A binder of this MarR family transcriptional regulator from Bacillaceae faced a mixed chemical problem: a surface of helices, strands and loops on which acidic, basic and hydrophobic side chains lay close together. Burying a charge costs energy unless a partner replaces the water it loses.

Target sequence: MSYEEYRVFLKLLGKLDFENYIRVTQTEIAKELGMKQPSVARAIKGLLEQDIIRKGPKVGNSNTYRLNPMIGHKGQGINKTKKEYEHLKRIK

Starting antibody Fv: VH: EVQLVESGGGLVQPGGSLRLSCAASGYSIRSRSLHWVRQAPGKGLEWVGMILLVLGIIRFNPNFKDRFTISADTSKNTAYLQMNSLRAEDTAVYYCATIDVDVSYFYYWGQGTLVTVSS VL: DIQMTQSPSSLSASVGDRVTITCKSSQSITNSYYGENFLAWYQQKPGKAPKLLIYWASTLASGVPSRFSGSGSGTDFTLTISSLQPEDFATYYCQQDYSGYITFGQGTKVEIK

Structure prediction before any mutation:
């Protein structure tokens, strides 16, 4: 997982709603992370291709995504996965 | 193009062990979840388990408990299903499968490899 | 774990018939917030790997003929073949991925009458 994908992934984890869905615009992510919108789009595509997140239905003009349920459910596995990934990145 | 090829099936006695391989091409097994699904002769599909290498996640169908393990070798772009303490009811065609990036359901399947457990 | 039960287990039908297969889950597999259905249908012909037909309960996979349709929500789902063709004689499976474990229905075999 690339650095840009990792940054976007952590941001998405912070935006999980009640059933582990994420409703967010790429413009919002780009603004919050200080990334250019094409870089956010590429990162989202990478997360989808890696089966880290999955597409959800559009709601109005907003895309939704859900966390792959095999990674974590109700947030608990997500926190463990996030910590493990951050630890691996520190070990170079 | 995404392709999956299973191998390592064969005849084995009850209580024995067997390691199946799933060689992937057209994508990196590090980049998508890879699943094992089996089908006993004349029976339905049964999900065995999965590996998502990028996050180090492995999940199993609870019915298989501690007899099977899943691993991968990224240098060979190959996943493995290690089966131990085999029983006659483990006789099946074993498939590996992966998702399409746009669909997130099993779009790509291998041809399957037959495991026969008989005394 | 979520049990998936298909009905019927098998059926005999003629070319041109309308065929309906049902799949029932032991608990709801519909996302309560967005209404997304975590259900797929697969077709399998003898000696071949399964082929994805329908995902999200009602969305046809690429290249699947329009005579196939899916419907339902909650615990009750239906696959319909509006006018059965010779190539449609196969076994059909539903599958859920709501729970973080994958389960398939036991299958429905569609045979020539």
């Amino acid at each position: 997982m690339s650095y840009e994908e990792y940054r976007v992934f952590l941001k998405l984890l912070g935006k999980l709603d009640f059933e582990n869905y994420i409703r967010v615009t790429q413009t919002e992510i780009a603004k919050e992370l200080g990334m250019k919108q094409p870089s956010v789009a590429r990162a989202i595509k990478g997360l989808l291709e890696q089966d880290i997140i999955r597409k959800g239905p559009k709601v109005g003009n907003s895309n939704t995504y859900r966390l792959n349920p095999m990674i974590g459910h109700k947030g608990q596995g997500i926190n463990k996965t996030k910590k493990e990934y951050e630890h691996l990145k520190r070990i170079k | 193009e995404v392709q999956l090829v299973e191998s390592g099936g064969g005849l084995v006695q009850p209580g024995g062990s067997l390691r199946l391989s799933c060689a992937a091409s057209g994508y990196s097994i590090r980049s998508r979840s890879l699943h094992w699904v089996r089908q006993a002769p004349g029976k339905g599909l049964e999900w065995v388990g999965m590996i998502l290498l990028v996050l180090g996640i492995i999940r199993f169908n609870p019915n298989f408990k501690d007899r099977f393990t899943i691993s991968a070798d990224t240098s060979k772009n190959t996943a493995y299903l290690q089966m131990n303490s085999l029983r006659a009811e483990d006789t099946a065609v074993y498939y590996c499968a992966t998702i399409d990036v746009d669909v997130s359901y099993f779009y790509y399947w291998g041809q399957g490899t037959l495991v026969t457990v008989s005394s | 774990d979520i049990q998936m039960t298909q009905s019927p287990s098998s059926l005999s039908a003629s070319v041109g018939d309308r065929v309906t297969i049902t799949c029932k889950s032991s608990q709801s597999i519909t996302n309560s917030y967005y209404g997304e259905n975590f259900l797929a249908w697969y077709q399998q012909k003898p000696g071949k790997a399964p082929k994805l037909l329908i995902y999200w309960a009602s969305t046809l996979a690429s290249g699947v003929p329009s005579r196939f349709s899916g419907s339902g929500s909650g615990t009750d789902f239906t696959l319909t073949i509006s006018s059965l063709q010779p190539e449609d004689f196969a076994t059909y499976y539903c599958q859920q991925d709501y729970s973080g474990y994958i389960t398939f229905g036991q299958g429905t075999k569609v045979e020539i009458k």

All structures and binding outcomes were computed, not measured. Numbering is sequential along each chain. Antibody residues are labelled heavy-chain or light-chain, and all others belong to the target. Each mutant was built from, and compared with, the best design so far, called the incumbent.

## Mutant 1

Heavy-chain Arg32→Leu, Ser33→Phe and Ile99→Gln came together. The arginine had grazed Glu49 and Gln50, the serine had hydrogen-bonded to Asp51, and the isoleucine had packed against that aspartate. The mutant was a looser predicted binder than the incumbent. No reliable pose emerged, although phenylalanine could not have supplied the serine's hydrogen bond.

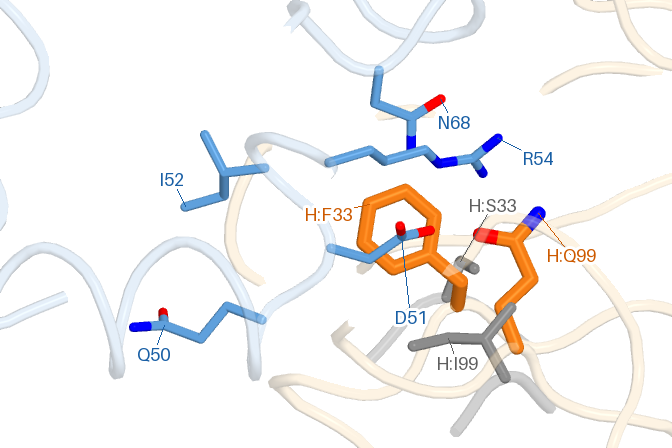
Heavy-chain Ser33→Phe and Ile99→Gln overlaid on the earlier pose near Gln50, Asp51 and Arg54, with old side chains gray, new ones orange and target residues blue. These views use one predicted model apiece and draw its polar contacts as dashes; the description keeps to bonds found in a majority of the models.

## Mutant 2

Heavy-chain Ile57→Leu altered a residue resting on Ile71. With it in place, modelled binding was about the same, and the incumbent stayed. The leucine touched both Met70 and Ile71, while heavy-chain Arg59 stopped packing on Met70. This hydrophobic patch apparently accepted either isomer.

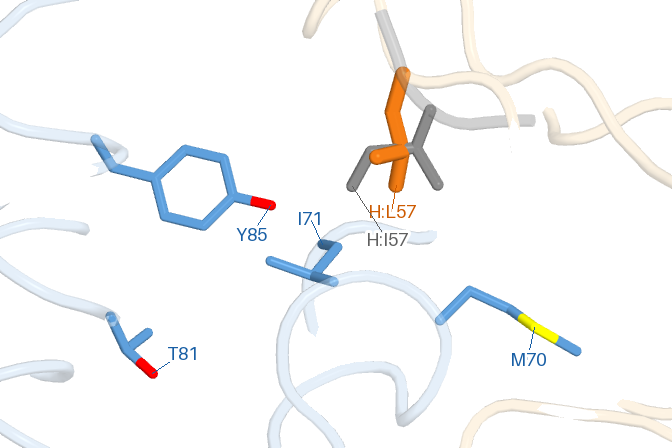
Heavy-chain Ile57→Leu beside Met70 and Ile71.

## Mutant 3

Heavy-chain Ser31→Arg accompanied light-chain Tyr34→Thr. The serine's backbone had hydrogen-bonded to that of Gln50, and the tyrosine had covered Tyr21, Pro57, Val59 and Thr64. The antibody was now predicted to bind more readily, and both mutations were kept. The arginine retained the backbone bond and added a salt bridge to Glu49, which may have outweighed the threonine's loss of Pro57 and weakened contact with Tyr21 elsewhere.

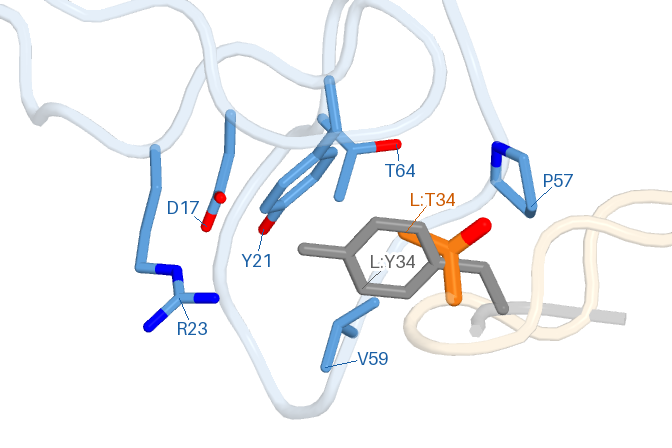
Light-chain Tyr34→Thr near Tyr21, Pro57, Val59 and Thr64.

## Mutant 4

Light-chain Thr34→Ser and Ile102→Phe replaced residues lying, respectively, against Tyr21, Val59 and Thr64 and against Met70. This mutant was expected to track the incumbent closely and was set aside. The serine only brushed its neighbours, and the phenylalanine left Met70 to graze Arg54, suggesting that neither original contact was essential.

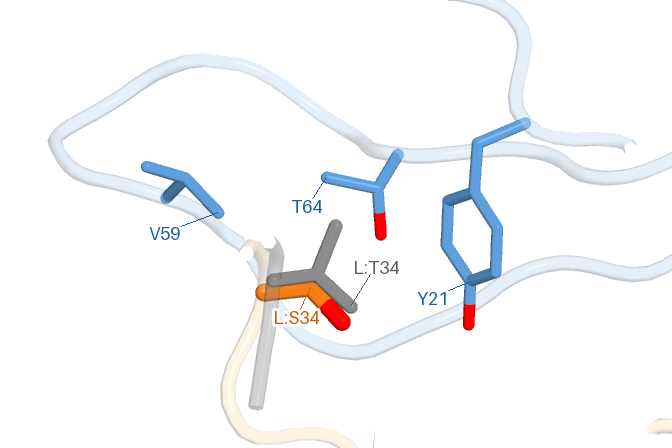
Light-chain Thr34→Ser near Tyr21, Val59 and Thr64.

## Mutant 5

Heavy-chain Val54→Trp joined light-chain Phe38→Ser and Tyr98→Asn. The valine had packed against Met1, Gln50 and Ile52, the phenylalanine against Arg66, and the tyrosine against Glu19, to which it also hydrogen-bonded. The result was a weaker predicted binder and was discarded. Without a trustworthy pose, crowding by the tryptophan and lost light-chain packing both remained possible causes.

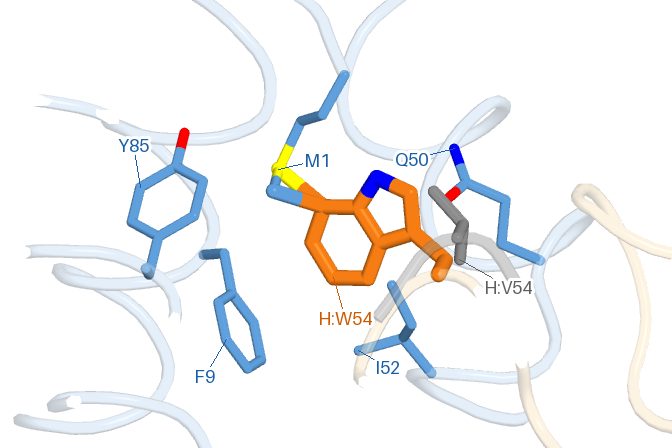
Heavy-chain Val54→Trp near Met1, Gln50 and Ile52.

## Mutant 6

Heavy-chain Arg59→Tyr and Ser104→Arg were combined with light-chain Asp97→Thr. The arginine had hydrogen-bonded to the backbone of Met70 and Ile71, the serine had touched Arg54, and the aspartate had formed salt bridges with Arg54 and Arg66. With these mutations, computed binding was far worse, and the incumbent stood. No pose was convincing, but removing an acid while adding a base near Arg54 was probably unfavorable.

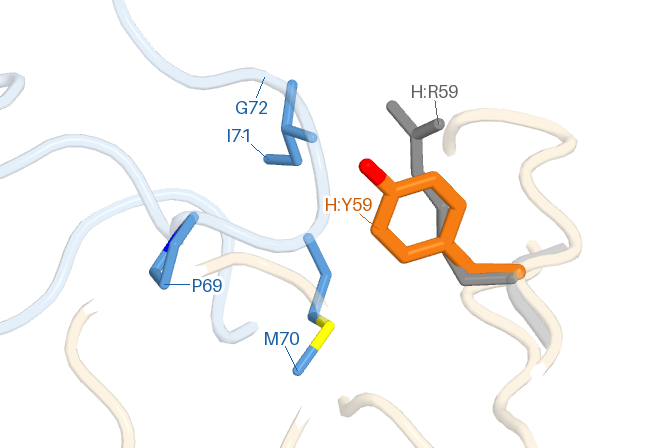
Heavy-chain Arg59→Tyr overlaid on the earlier pose near Met70 and Ile71.

## Mutant 7

Heavy-chain Val54→Ser and Val101→Ser came with light-chain Tyr33→Lys. The first valine had contacted Met1, Gln50 and Ile52, the second Glu49, and the tyrosine Phe18, Tyr21 and Arg23. The antibody was predicted to bind more readily and became the incumbent. Heavy-chain Ser54 hydrogen-bonded to Gln50, and heavy-chain Ser101 still touched Glu49. Small hydroxyl side chains may have suited this polar edge enough to offset the lysine's proximity to positively charged Arg23.

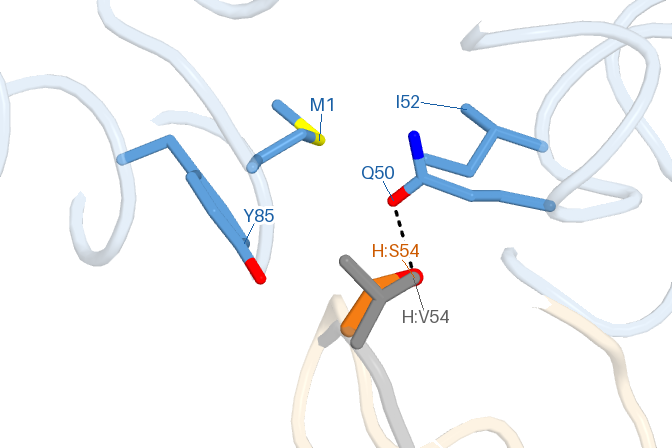
Heavy-chain Val54→Ser near Met1, Gln50 and Ile52.

## Mutant 8

Light-chain Thr59→Tyr changed a residue with no persistent target contact. The mutant was expected to outbind the incumbent and replaced it. The tyrosine made no persistent contact either, and heavy-chain Leu55 lost Thr81, so the contacts did not explain the gain.

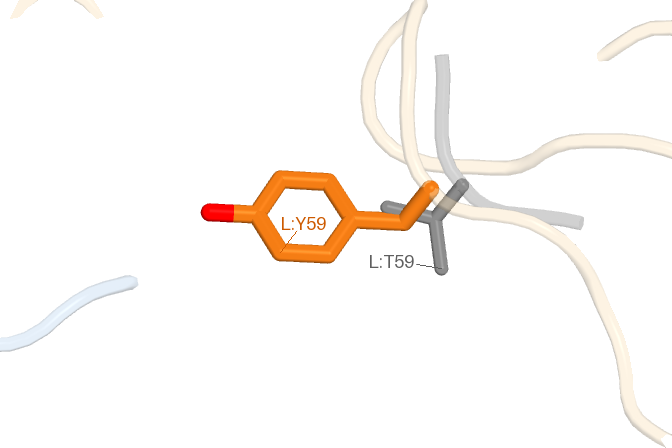
Light-chain Thr59→Tyr, with no target residue close enough to draw.

## Mutant 9

Light-chain Asn31→Thr was paired with Thr34→Tyr, a reversion. The asparagine had skimmed Glu19 and Tyr21, and the threonine had rested on Tyr21 and Val59. The pair gave a tighter predicted binder and was carried forward. Light-chain Thr31 packed on Glu19 and hydrogen-bonded to Tyr21, while the restored ring reached Pro57 and Thr64 again. Fuller coverage around Tyr21 probably compensated for heavy-chain Ser33 losing Asp51.

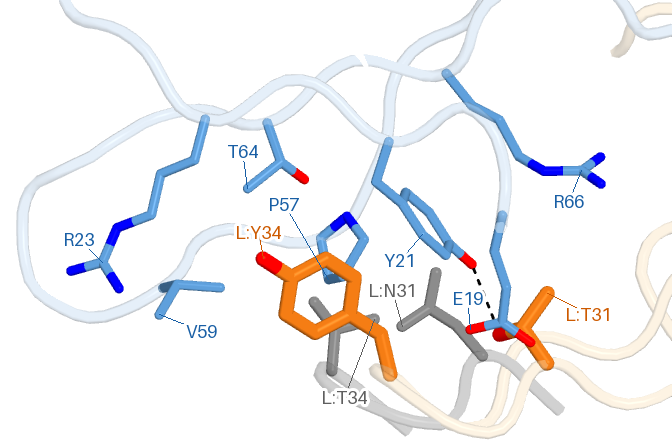
Light-chain Asn31→Thr and Thr34→Tyr near Glu19, Tyr21, Pro57 and Val59.

## Mutant 10

Heavy-chain Leu34→Ile and Val103→Thr, at positions without steady target contact, accompanied light-chain Glu36→Val. The glutamate had hydrogen-bonded to Tyr21 and packed against it and Pro57. With all three in place, modelled binding improved, giving a new incumbent. The valine kept that packing without a charge to desolvate, the threonine grazed Lys55, and heavy-chain Ser33 regained Asp51. Any of these might have contributed.

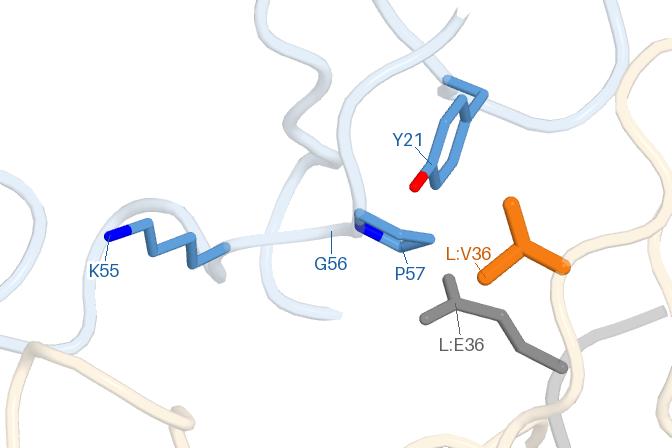
Light-chain Glu36→Val beside Tyr21 and Pro57.

## Mutant 11

Heavy-chain Leu55→Ile came with light-chain Tyr98→Asn. The leucine had packed on Ile52 and Ile71, while the tyrosine by then only skimmed Glu19, Arg66 and Pro69. The antibody was predicted to bind much as before, and neither mutation was retained. The isoleucine held Ile71 and exchanged Ile52 for Leu88, and the asparagine hydrogen-bonded to Lys74. Gains and losses seemed to balance.

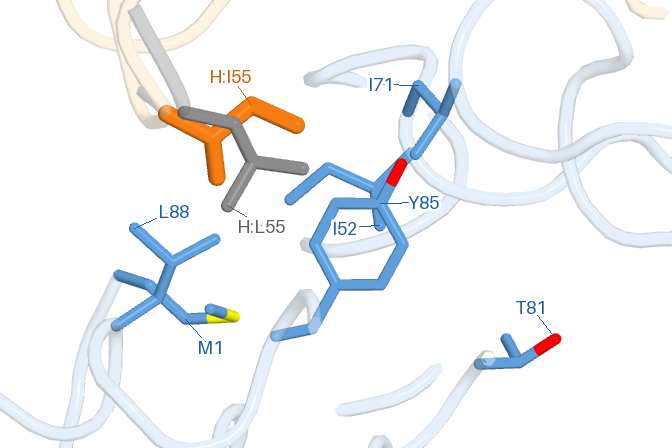
Heavy-chain Leu55→Ile near Ile52, Ile71 and Leu88.

## Mutant 12

Heavy-chain Leu55→Phe, at the same Ile52 and Ile71 contact, joined light-chain Trp56→Ser. The tryptophan had lain across Lys55, Gly56 and Pro57, hydrogen-bonding to the Lys55 backbone. This mutant was expected to fall far short of the incumbent and was dropped. The phenylalanine additionally reached Met1, Phe9 and Gly77, but the serine merely brushed Pro57. Losing the broad indole ring was the likelier cause, though it was not isolated.

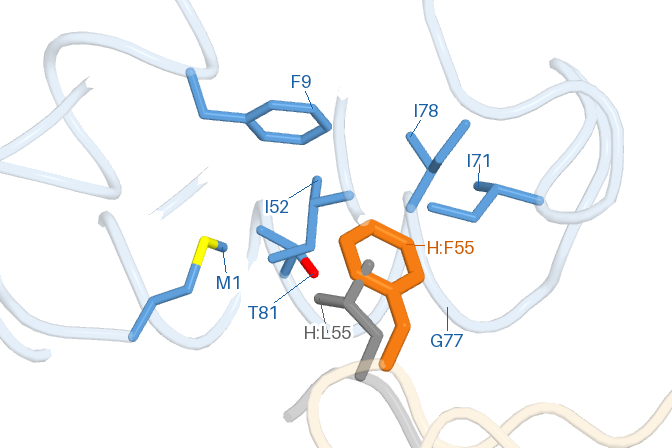
Heavy-chain Leu55→Phe near Met1, Phe9, Ile52 and Ile71.

## Mutant 13

Heavy-chain Ser101→Tyr was combined with light-chain Tyr34→Trp and Asp97→Glu. The serine had touched Leu48 and Glu49, the tyrosine had covered Tyr21, Arg23 and Val59, and the aspartate had bridged Arg54 and Arg66. The result was a looser predicted binder, leaving the incumbent in place. Those contacts all survived, the new tyrosine reached Lys45, and the tryptophan hydrogen-bonded to Asp17. The contacts thus offered no explanation, although all three side chains had grown.

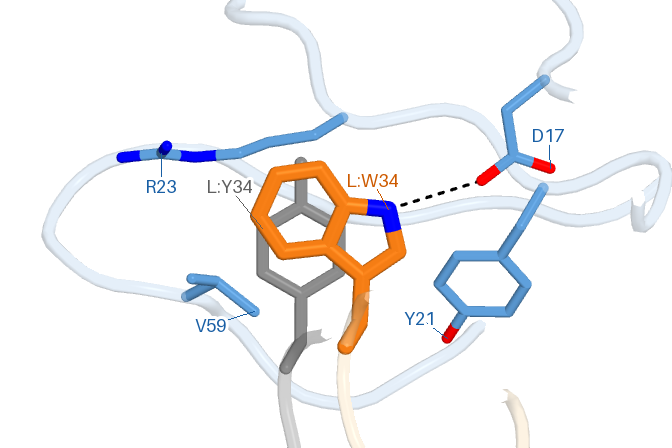
Light-chain Tyr34→Trp near Asp17, Tyr21, Arg23 and Val59.

## Mutant 14

Heavy-chain Ser101→Ala and Ser104→Asp accompanied light-chain Asp97→Glu. The first serine had contacted Leu48 and Glu49, the second Arg54 and the Lys55 backbone, and the aspartate both Arg54 and Arg66. With these mutations, computed binding was much worse, and none was kept. The alanine made little contact, and the glutamate this time bridged only Arg54. The new aspartate lacked the serine's hydrogen bond to Lys55 and sat near Asp51, probably repelling it.

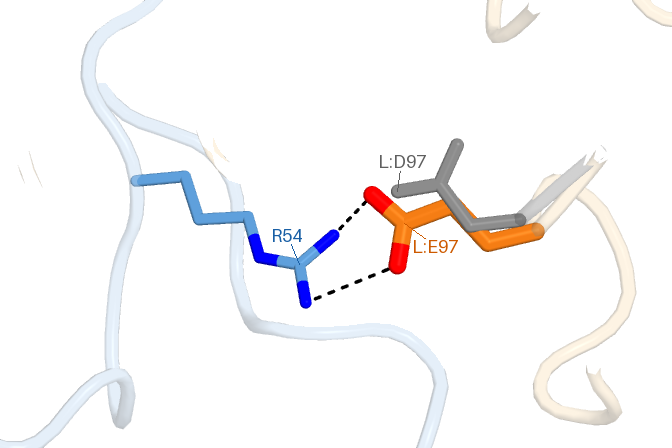
Light-chain Asp97→Glu near Arg54, with the old binder overlaid on the new pose.

## Mutant 15

Light-chain Trp56→Asp and Tyr101→Phe replaced the ring covering Lys55, Gly56 and Pro57 and a residue without steady contact. The antibody was predicted to bind less readily and was rejected. The aspartate only grazed Arg54, and the phenylalanine made no lasting contact. As with serine at this position, a small polar group apparently could not replace tryptophan.

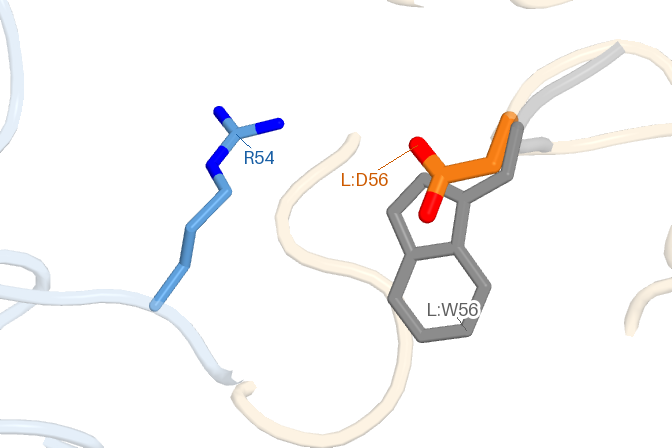
Light-chain Trp56→Asp near Arg54, with the old binder overlaid on the new pose.

## Mutant 16

Light-chain Asp97→Ile alone removed the acid that had bridged Arg54 and Arg66 and formed a backbone hydrogen bond with the latter. The mutant was expected to underperform the incumbent, which stayed. The isoleucine packed on Arg54 but made none of those polar contacts, suggesting that this basic site needed a countercharge.

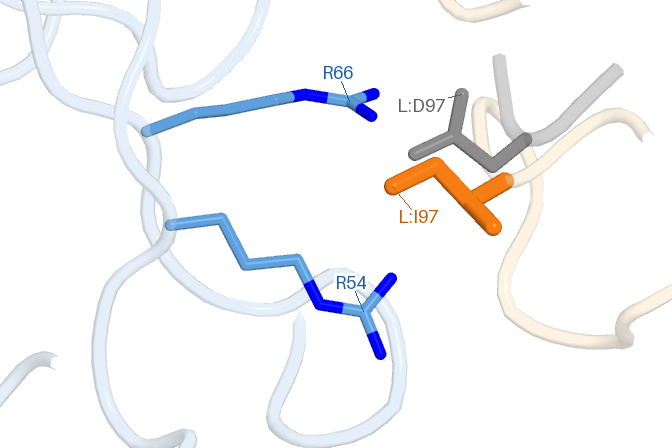
Light-chain Asp97→Ile beside Arg54 and Arg66.

## What the predictions favored

Mutant 10 was the overall best, with a confidently modelled interface and far better predicted binding than the starting antibody.

Final sequence: VH: EVQLVESGGGLVQPGGSLRLSCAASGYSIRRRSIHWVRQAPGKGLEWVGMILLSLGIIRFNPNFKDRFTISADTSKNTAYLQMNSLRAEDTAVYYCATIDSDTSYFYYWGQGTLVTVSS VL: DIQMTQSPSSLSASVGDRVTITCKSSQSITTSKYGVNFLAWYQQKPGKAPKLLIYWASYLASGVPSRFSGSGSGTDFTLTISSLQPEDFATYYCQQDYSGYITFGQGTKVEIK

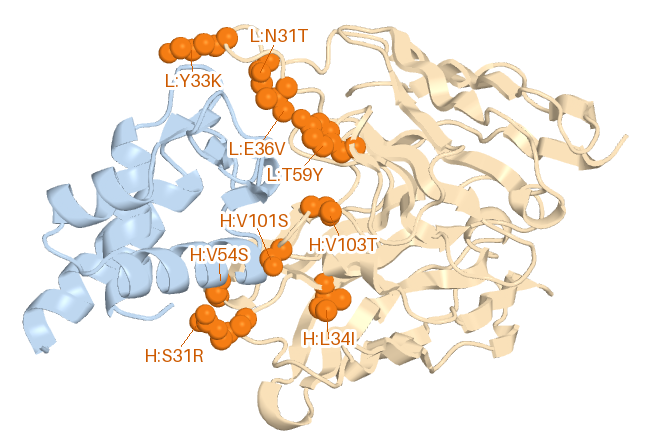
The final complex, with the target pale blue, the binder pale orange and side chains differing from the start as orange spheres.

The predictions favored a short acid at light-chain 97, facing Arg54 and Arg66, and tryptophan at light-chain 56, across Lys55 to Pro57. Every mutant that altered either fared worse, although only Asp97→Ile was tested alone.

Around Tyr21, the favored arrangement was uncharged packing by light-chain Tyr34, Val36 and Phe38, with light-chain Thr31 and Ser32 meeting Glu19. The patch of Ile52, Met70 and Ile71 suited the aliphatic heavy-chain residues 50, 52, 55 and 57, the last two tolerating an exchange of leucine and isoleucine, while heavy-chain Arg59 bonded to the Met70 backbone.

The polar stretch from Glu49 to Lys55 favored serines at heavy-chain 33, 54, 101 and 104, alongside heavy-chain Arg31, which finally paired with Glu5. Mutants placing bulky rings at the first three serine positions, or either charge at the fourth, were all disfavored, though always with other mutations present.